# Reading a Nanobody Interface, One Mutant at a Time

Target, a DNA-binding XRE family transcriptional regulator from Paracoccaceae (possibly one domain of it): MSLNTLAAGEDELLPADYVNRLLNGENALCVYRDLRGMTQAALAEKAGVNRVTVAEIETGRKQGSVATLRALANALGVSLDDLAD

Starting binder, a 115-residue nanobody: EVQLVESGGGLVQTGDSLRLSCAASGSDDPFKIMAWFRQAPGKQRELVARVNRGLITDYADFAKVRFTISRDTAKQTVYLQMSSLRPEDTAVYYCAVLLGARGYWGQGTQVTVSS

Modelled complex:
């Protein structure tokens, strides 16, 4: 998968409701997971990470390591920058 | 820390035009989204227009004909050209930007359109 394909999906206009959620401070992992129609469990399985870790990142209890966020970004088809500050 | 400074608001007459500006400081990285929102008295804050890094724009229905959003990436600045203003456009206009996963908001600039 080329970077241009991911960038095109991420650089195209996100639906306004999802942009509003991000601008209002909702956790990006949660917003992008909802955009892809995935449960926390499905995302964890696809990314090869612990289900509890996904939940903790979404609540802000943990930030997640770079490796974890990269795995999640790949599973969601977004860039690492979309999930990290 | 990202800081946003809006300018260009004021009191104008029905039919007038205004150009709002929002200058962002505190980061050299391009914002994923730069946007304008507005909040009229007693109403919820609503999107006016937004523009992404690729200069693709989207507008609320009320803004599609009368307002134009643009950005100057080198200056990290977003503009809103408002034409044919009406009293119902009276609101505080807010700049918002998304840098990575984090959103930032300006303090707002008042636009008042008298009949």
């Amino acid at each position: 998968m080329s970077l241009n394909t991911l960038a095109a999906g991420e650089d195209e206009l996100l639906p306004a409701d999802y942009v509003n959620r991000l601008l209002n401070g909702e956790n990006a992992l949660c917003v992008y997971r909802d955009l892809r129609g995935m449960t926390q469990a499905a995302l964890a399985e696809k990314a090869g990470v612990n289900r509890v870790t996904v939940a903790e990142i979404e609540t802000g209890r943990k930030q997640g390591s770079v490796a974890t966020l990269r795995a999640l970004a790949n599973a969601l088809g977004v860039s690492l920058d979309d999930l990290a500050d | 820390e990202v800081q946003l400074v809006e300018s260009g608001g004021g009191l104008v007459q029905t039919g007038d035009s205004l150009r709002l500006s929002c200058a962002a400081s505190g980061s050299d990285d391009p914002f994923k989204i730069m946007a304008w929102f507005r909040q009229a008295p007693g109403k919820q804050r609503e999107l006016v227009a937004r523009v992404n890094r690729g200069l693709i724009t989207d507008y609320a229905d009320f803004a599609k004909v009368r307002f134009t959003i643009s950005r100057d990436t080198a200056k990290q600045t977003v503009y809103l050209q408002m034409s044919s203003l009406r009293p119902e456009d009276t609101a505080v206009y807010y700049c918002a930007v998304l840098l990575g996963a984090r959103g930032y908001w300006g303090q707002g600039t008042q636009v008042t359109v008298s009949s």

## The site

Residues are numbered sequentially along each chain as shown, not by an antibody scheme. Every structure and binding outcome here is a computational prediction; nothing was measured in the laboratory.

In the starting model, the nanobody's CDR2 lies over the target's L13 and A16, with R50 also hydrogen-bonding to the backbone of L14. Its CDR3 covers the target's L22, L23 and L83, and K32 in CDR1 forms a salt bridge with the target's D82. Framework residues F37 and W105 also rest on the target's L23.

Each mutant below is built on the reference, meaning the best design so far, and is compared with it. Try answering each question before reading the result.

## CDR3 over the leucines and the C-terminal end

The first mutant is P30I/L99D/G100R. In the reference, binder residues P30 and L99 have no lasting contact with the target, and G100 only grazes the target's D81 and A84. Pick the right word for this mutant's binding: stronger or weaker?

Result: Stronger, by prediction. R100 now lies against the target's D81 and D85, while I30 and D99 still touch nothing steadily. A positive side chain beside two acids probably helps, though the three mutations were not separated. This mutant becomes the reference.

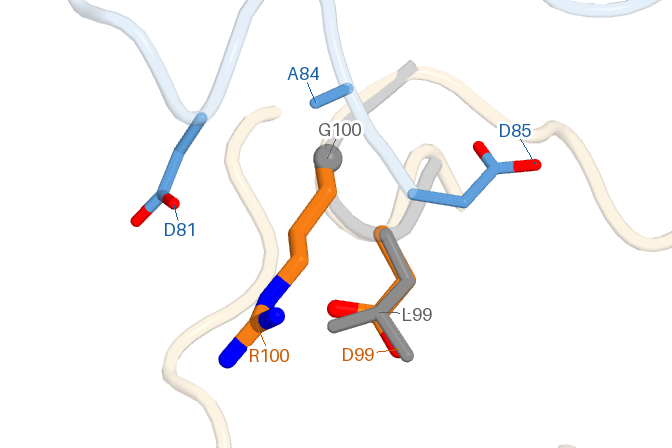
Close-up of G100R and L99D with the target's D81, A84 and D85; the old side chains are gray, the new ones orange and the target's residues blue. Only one of the repeated predictions is pictured each time, with dashes for its possible hydrogen bonds; the text goes by what most predictions agree on, which may be fewer bonds.

Next comes L98F/R102Y/G103F. Binder L98 sits on the target's L22 and L23, G103 skims the same pair, and R102 makes slight contact with the target's D85. Evaluate the mutant: better binder, worse binder, or equivalent?

Result: Much the worse binder, as predicted. The model finds no trustworthy placement, so the new contacts cannot be read. Three larger or reshaped side chains may crowd this surface, but that is only a guess. The reference stays.

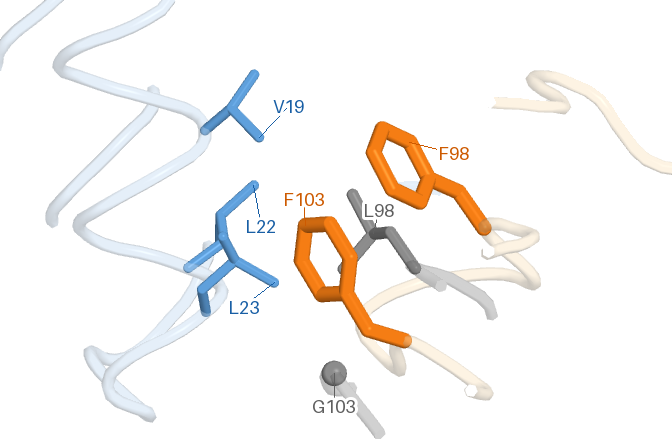
Close-up of G103F and L98F with the target's V19, L22 and L23.

## CDR2 over the L13 loop, with CDR1 and CDR3 alongside

Now D29F/R50Y/R102K. Binder D29 has no steady contact. R50 hydrogen-bonds to the backbone of the target's L14 and lies on A16 and V19; R102 just reaches D85. How would you describe the impact on binding?

Result: Positive, most likely, and large. Y50 keeps the hydrogen bond to L14's backbone and packs against the target's L13 and V19. F29 brushes D81, K102 still only grazes D85, and K32 now also packs against D82. An aromatic ring with a polar group plausibly suits this greasy patch, but credit is shared among the mutations. This mutant is the new reference.

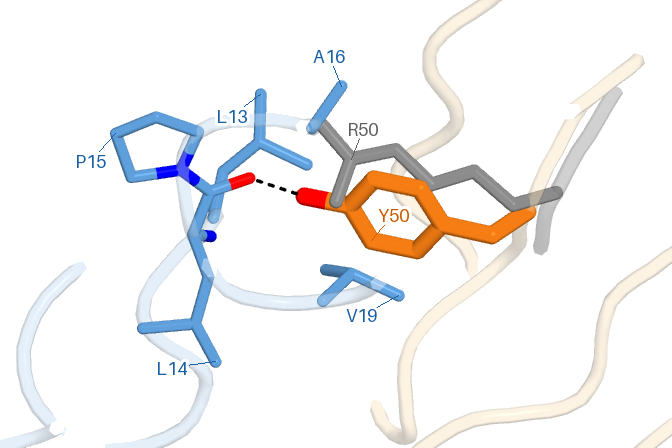
Close-up of R50Y with the target's L13, L14, P15, A16 and V19.

L98D is a single mutation. Binder L98 rests on the target's L22 and L23. If you can, please tell me: does the binder become less sticky toward the target?

Result: Yes, far less sticky, according to the prediction. D98 hardly meets L23 and loses L22, even though F29 gains packing on D81. A charged side chain is probably a poor partner for two leucines. The reference is unchanged.

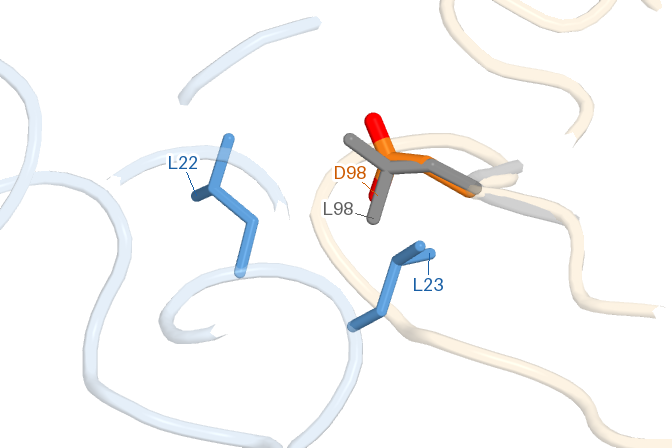
Close-up of L98D with the target's L22 and L23.

Consider Y50F/R100L/K102Y. Binder Y50 packs on the target's L13 and V19 and hydrogen-bonds to L14's backbone. R100 lies on D81 and D85 and hydrogen-bonds to D85's backbone; K102 only skims D85. In the computational model, does the mutant tighten or loosen the complex?

Result: It loosens the complex considerably. F50 still packs on L13, A16 and V19, but the hydrogen bond to L14 is gone. L100 keeps only D81, and Y102 has no steady contact. Phenylalanine lacks tyrosine's hydroxyl and leucine lacks arginine's charge; either loss could matter. The reference holds.

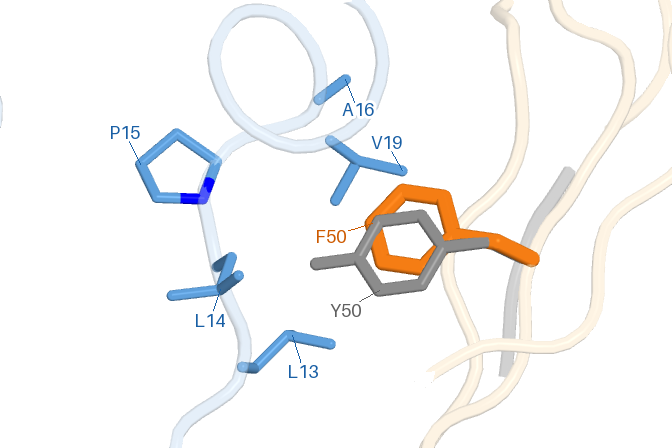
Close-up of Y50F with the target's L13, L14, P15, A16 and V19.

With F29H/Y50L/L98M, the starting contacts are F29's light touch on the target's D81, Y50's packing and hydrogen bond around L13, L14 and V19, and L98's packing on L22 and L23. Does the mutant help or hurt?

Result: It hurts, with a large predicted loss. L50 still packs on L13 and V19 but cannot make the hydrogen bond, and H29 loses its contact. M98 stays on both leucines, so greasy contact alone does not seem to be enough. The reference remains.

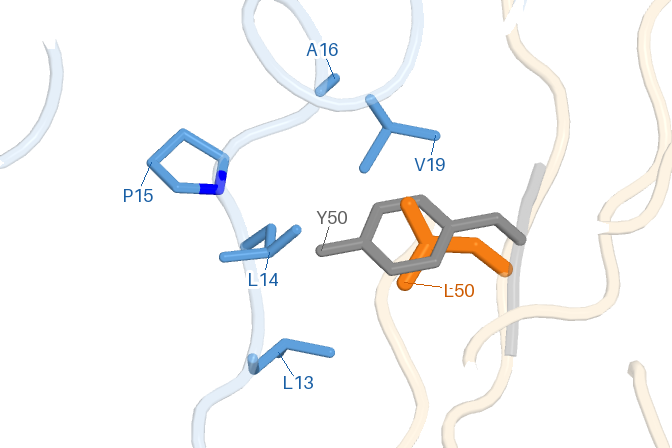
Close-up of Y50L with the target's L13, L14, P15, A16 and V19.

The next mutant is N52I/L55D/R100E. Binder N52 hydrogen-bonds to the backbone of the target's D11 and E12, L55 has no steady contact, and R100 lies on D81 and D85. Pick the right word for its binding: stronger or weaker?

Result: Weaker, by a wide predicted margin. I52 packs on D11, E12 and L13 without the hydrogen bonds, D55 remains idle, and E100 sits near D81 with the same charge. That repulsion is a likely contributor, not a proven sole cause. The reference carries on.

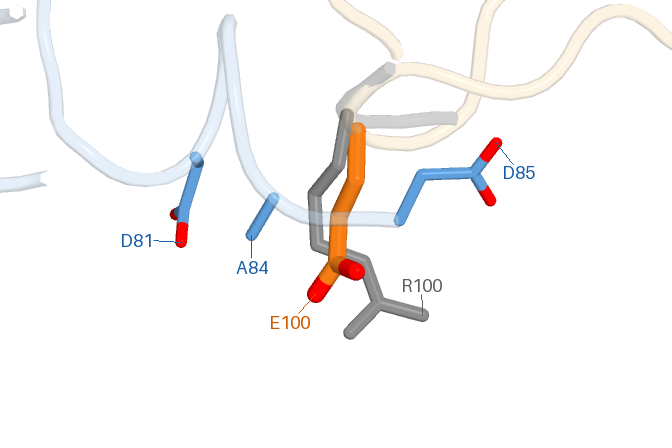
Close-up of R100E with the target's D81, A84 and D85.

## The tip of CDR2 beside D11

G54D stands alone. Binder G54 uses its backbone to hydrogen-bond with the target's D11. Evaluate G54D: better binder, worse binder, or equivalent?

Result: Better binder, the model predicts. The D54 side chain hydrogen-bonds to D11's backbone and packs on D11, K32 adds a salt bridge with D11, and Y50 gains contact with A16. The added polar contacts may outweigh placing one acid near another. G54D joins the reference.

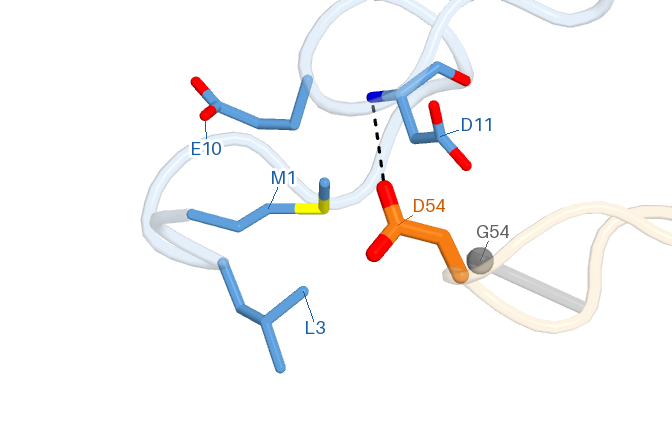
Close-up of G54D with the target's M1, L3, E10 and D11.

In F29V/I56T/R100N, the old F29 brushes the target's D81, I56 packs on L13, and R100 lies on D81 and D85. How would you describe the impact on binding?

Result: Negative, most likely, and large. V29 has no steady contact, T56 only grazes L13, and N100 keeps D81 but not D85. K32 also loses its salt bridges with D11 and D82. Less greasy surface at 56 and no charge at 100 both fit the loss. The reference stands.

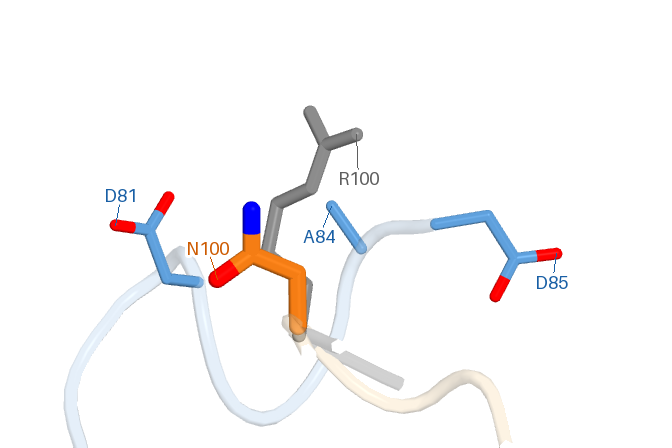
Close-up of R100N with the target's D81, A84 and D85.

Now D54Y/I56W/V97M. Binder D54 holds the target's D11, I56 packs on L13, and V97 barely meets L23. Does this mutant make the binder less sticky toward the target?

Result: Yes, much less sticky, by prediction. Y54 still hydrogen-bonds to and packs on D11, W56 covers E12 and L13, and M97 changes little. K32, however, loses both salt bridges, and bulky rings nearby may have disturbed it. The reference is kept.

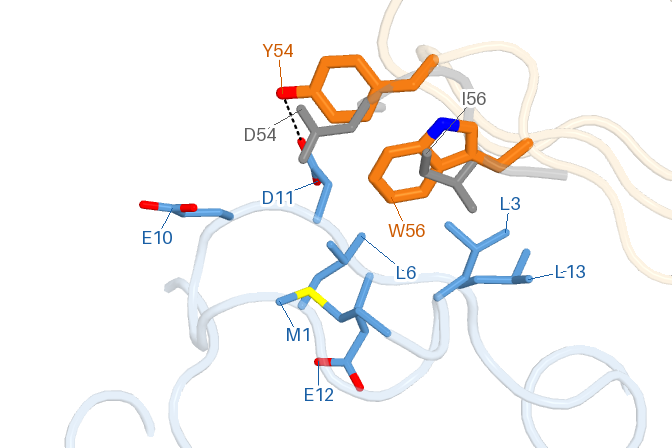
Close-up of D54Y and I56W with the target's M1, L3, L6, E10, D11, E12 and L13.

## The edge of CDR1 and the arginine of CDR3

A35G trims a binder side chain that only just touches the target's L23. In the computational model, does it tighten or loosen the complex?

Result: Neither; the modelled binding is about the same. G35 has no steady contact, and there was little to lose. With no gain, the reference is not replaced.

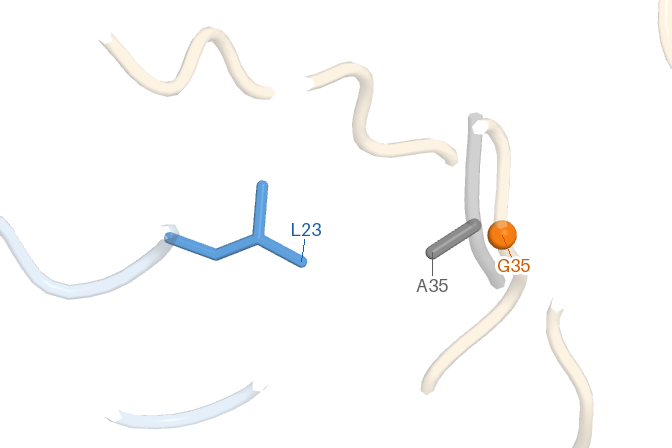
Close-up of A35G with the target's L23.

R100G tests one position by itself. Binder R100 lies on the target's D81 and D85. Does the mutation help or hurt?

Result: It hurts; binding is predicted to be plainly weaker. G100 only skims D81, D82 and A84. Glycine offers neither arginine's reach nor its charge, which likely accounts for the loss. The reference stays.

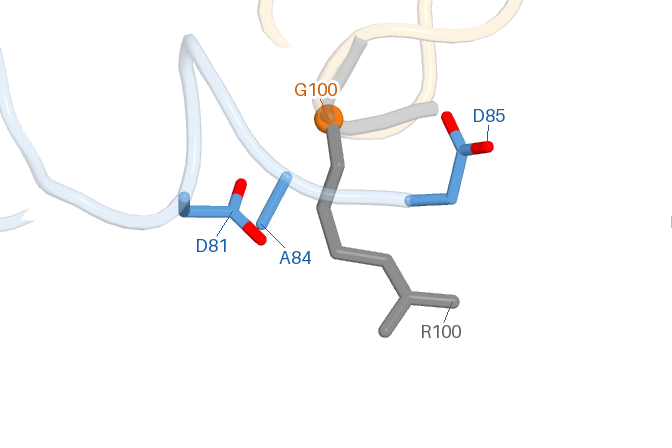
Close-up of R100G with the target's D81, A84 and D85.

## CDR1 and CDR2 around the acidic loop

The mutant K32D/D54K/G103F changes three sites. Binder K32 bridges the target's D11 and D82, D54 holds D11, and G103 grazes L22 and L23. Pick the right word for its binding: stronger or weaker?

Result: Weaker, with a large predicted drop. The whole pose shifts. K54 forms a salt bridge with D11, but D32 has no steady contact and F103 lands on the target's L6. Reversing the charge at 32 probably costs more than the new bridge returns, though F103 may share the blame. The reference holds.

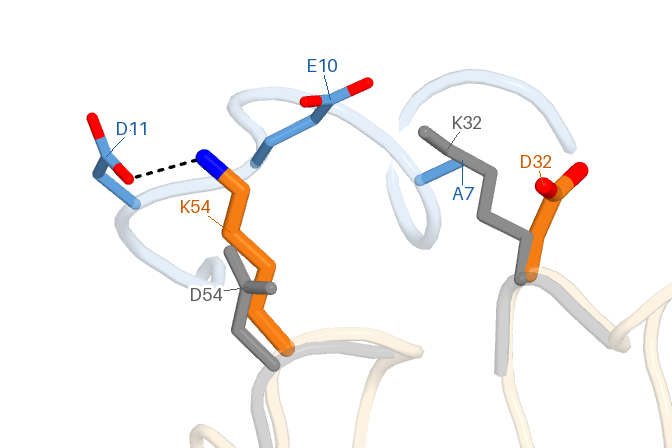
Close-up of D54K and K32D with the target's A7, E10 and D11, the old binder laid onto the new pose.

Y50V/R53H/R100E comes next. Binder Y50 packs on the target's L13, A16 and V19 and hydrogen-bonds to the backbone of L14 and A16. R53 contacts D11 through a salt bridge, packing and a backbone hydrogen bond, while R100 lies on D81 and D85. Evaluate it: better binder, worse binder, or equivalent?

Result: Far worse binder, by prediction. No dependable pose emerges, so there are no new contacts to interpret. Losing positive charge near the target's acids is a reasonable suspect. The reference remains.

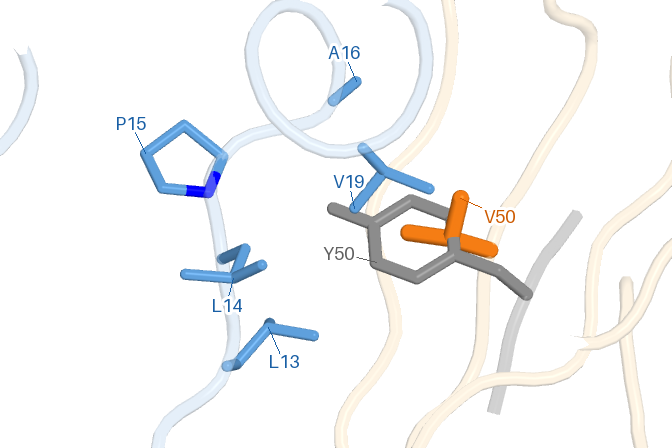
Close-up of Y50V with the target's L13, L14, P15, A16 and V19.

In A35S/N52D/D54W, the old A35 skims the target's L23, while N52 and D54 each pack on D11 and hydrogen-bond to its backbone. How would you describe the impact on binding?

Result: Negative, most likely, and plainly so. S35 behaves as before, D52 moves to L13, and W54 packs on E10. K32 loses its salt bridge with D11, and R53 loses contacts there too. Replacing small polar groups with a mismatched pair probably weakens the hold on D11. The reference is unchanged.

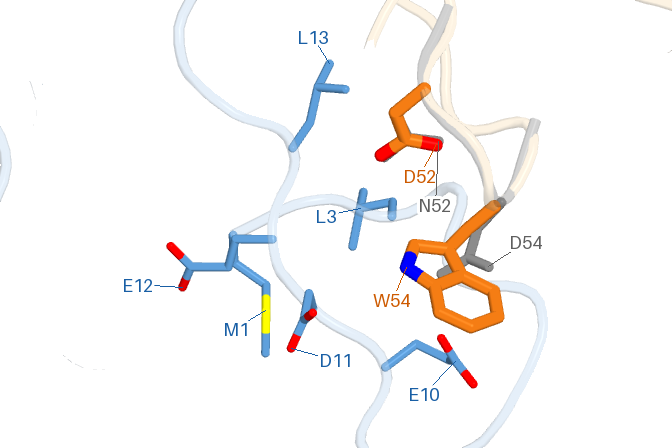
Close-up of D54W and N52D with the target's M1, L3, E10, D11, E12 and L13.

## CDR3 against L22, L23 and the acidic end

For A35S/L98I/G103R, binder A35 and G103 make only light contact with the target's L23, G103 also skims L22, and L98 packs on both. Does the binder become less sticky toward the target?

Result: Yes, much less sticky, the model predicts. Yet I98 still covers both leucines, and R103 packs there and hydrogen-bonds to the backbone of L22 and E26. Y50 and N52 each lose a hydrogen bond, but the contacts do not fully explain so large a drop. The reference stays.

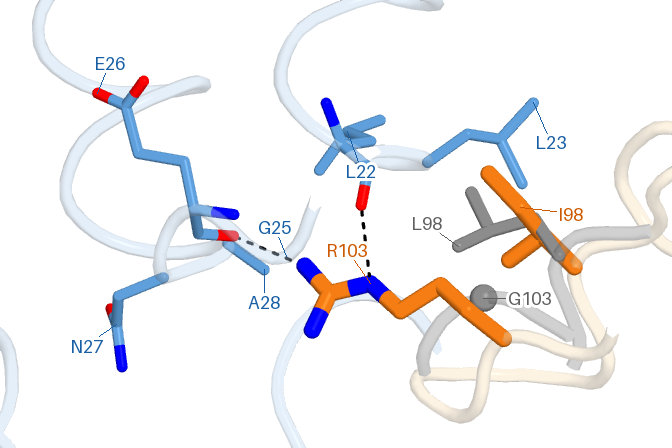
Close-up of G103R and L98I with the target's L22, L23, G25, E26, N27 and A28.

K32R/A35G/L98F keeps a positive charge at 32. Binder K32 bridges the target's D11 and D82 and packs on D82, A35 grazes L23, and L98 sits on L22 and L23. Does the mutant tighten or loosen the modelled complex?

Result: It loosens the complex markedly. R32 keeps both salt bridges and F98 still packs on both leucines, but G35 loses its light touch and Y50 its contacts with A16. Larger side chains at 32 and 98 may fit less well; the contacts do not settle it. The reference carries on.

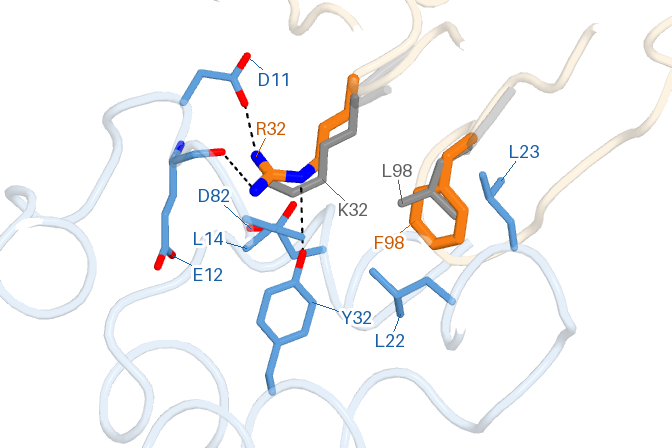
Close-up of K32R and L98F with the target's D11, E12, L14, L22, L23, Y32 and D82.

A96I/R100K/K102Y alters three CDR3 positions. Binder A96 packs on the target's L23, R100 on D81 and D85, and K102 skims D85. Does it help or hurt?

Result: It hurts, with a large predicted loss. I96 and K100 keep their partners, and Y102 now packs on D85. Elsewhere, W105 loses its packing on L23, and Y50 and N52 lose hydrogen bonds. The bulkier I96 may disturb its surroundings, but the cause is unresolved. The reference is retained.

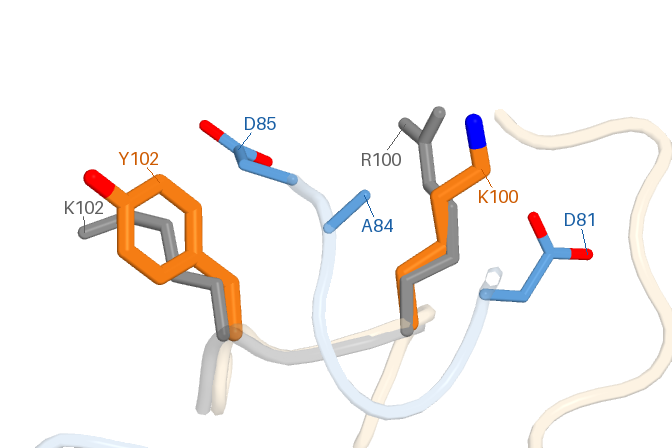
Close-up of R100K and K102Y with the target's D81, A84 and D85.

## The best design and what this target wants

The best design overall is the reference formed by P30I/L99D/G100R, then D29F/R50Y/R102K, then G54D. It is predicted to bind far more strongly than the start.

Final binder: EVQLVESGGGLVQTGDSLRLSCAASGSDFIFKIMAWFRQAPGKQRELVAYVNRDLITDYADFAKVRFTISRDTAKQTVYLQMSSLRPEDTAVYYCAVLDRAKGYWGQGTQVTVSS

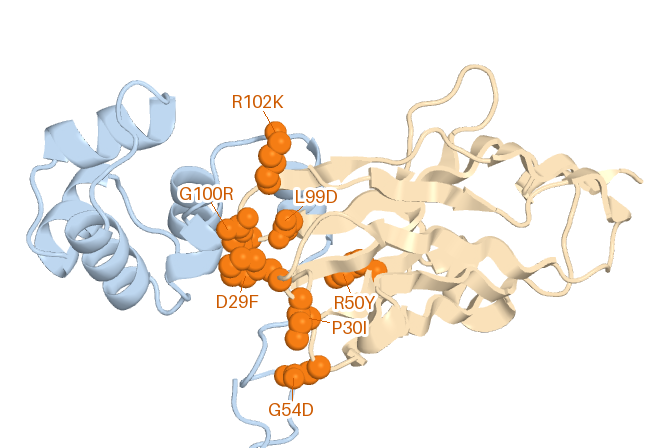
The whole final complex, with the target pale blue, the binder pale orange and the side chains that differ from the start shown as orange spheres.

The predictions favor a greasy center ringed by positive charge. At binder position 98, leucine suits the target's L22 and L23; aspartate alone is very costly there. Phenylalanine, methionine and isoleucine appear only in losing combinations, so their own effects remain open.

At position 50, tyrosine pairs packing on L13, A16 and V19 with hydrogen bonds to the backbone. Phenylalanine, leucine and valine all sit in weaker mutants, never alone.

At position 100, arginine suits the acidic D81 and D85. Glycine is worse by itself, and glutamate looks risky beside those acids. Lysine is untested alone.

Near D11, keep K32 and R53 positive and N52 polar, a cautious lesson since their replacements always came in company. At 54, aspartate beats glycine in a direct comparison, so an acid can work beside D11 when its polar contacts fit.

Position 35 tolerates glycine. Be wary of bulk at 103, where phenylalanine and arginine occur only in losing mutants. Above all, avoid judging by contact alone: several weaker mutants keep their local packing while hydrogen bonds or salt bridges elsewhere disappear.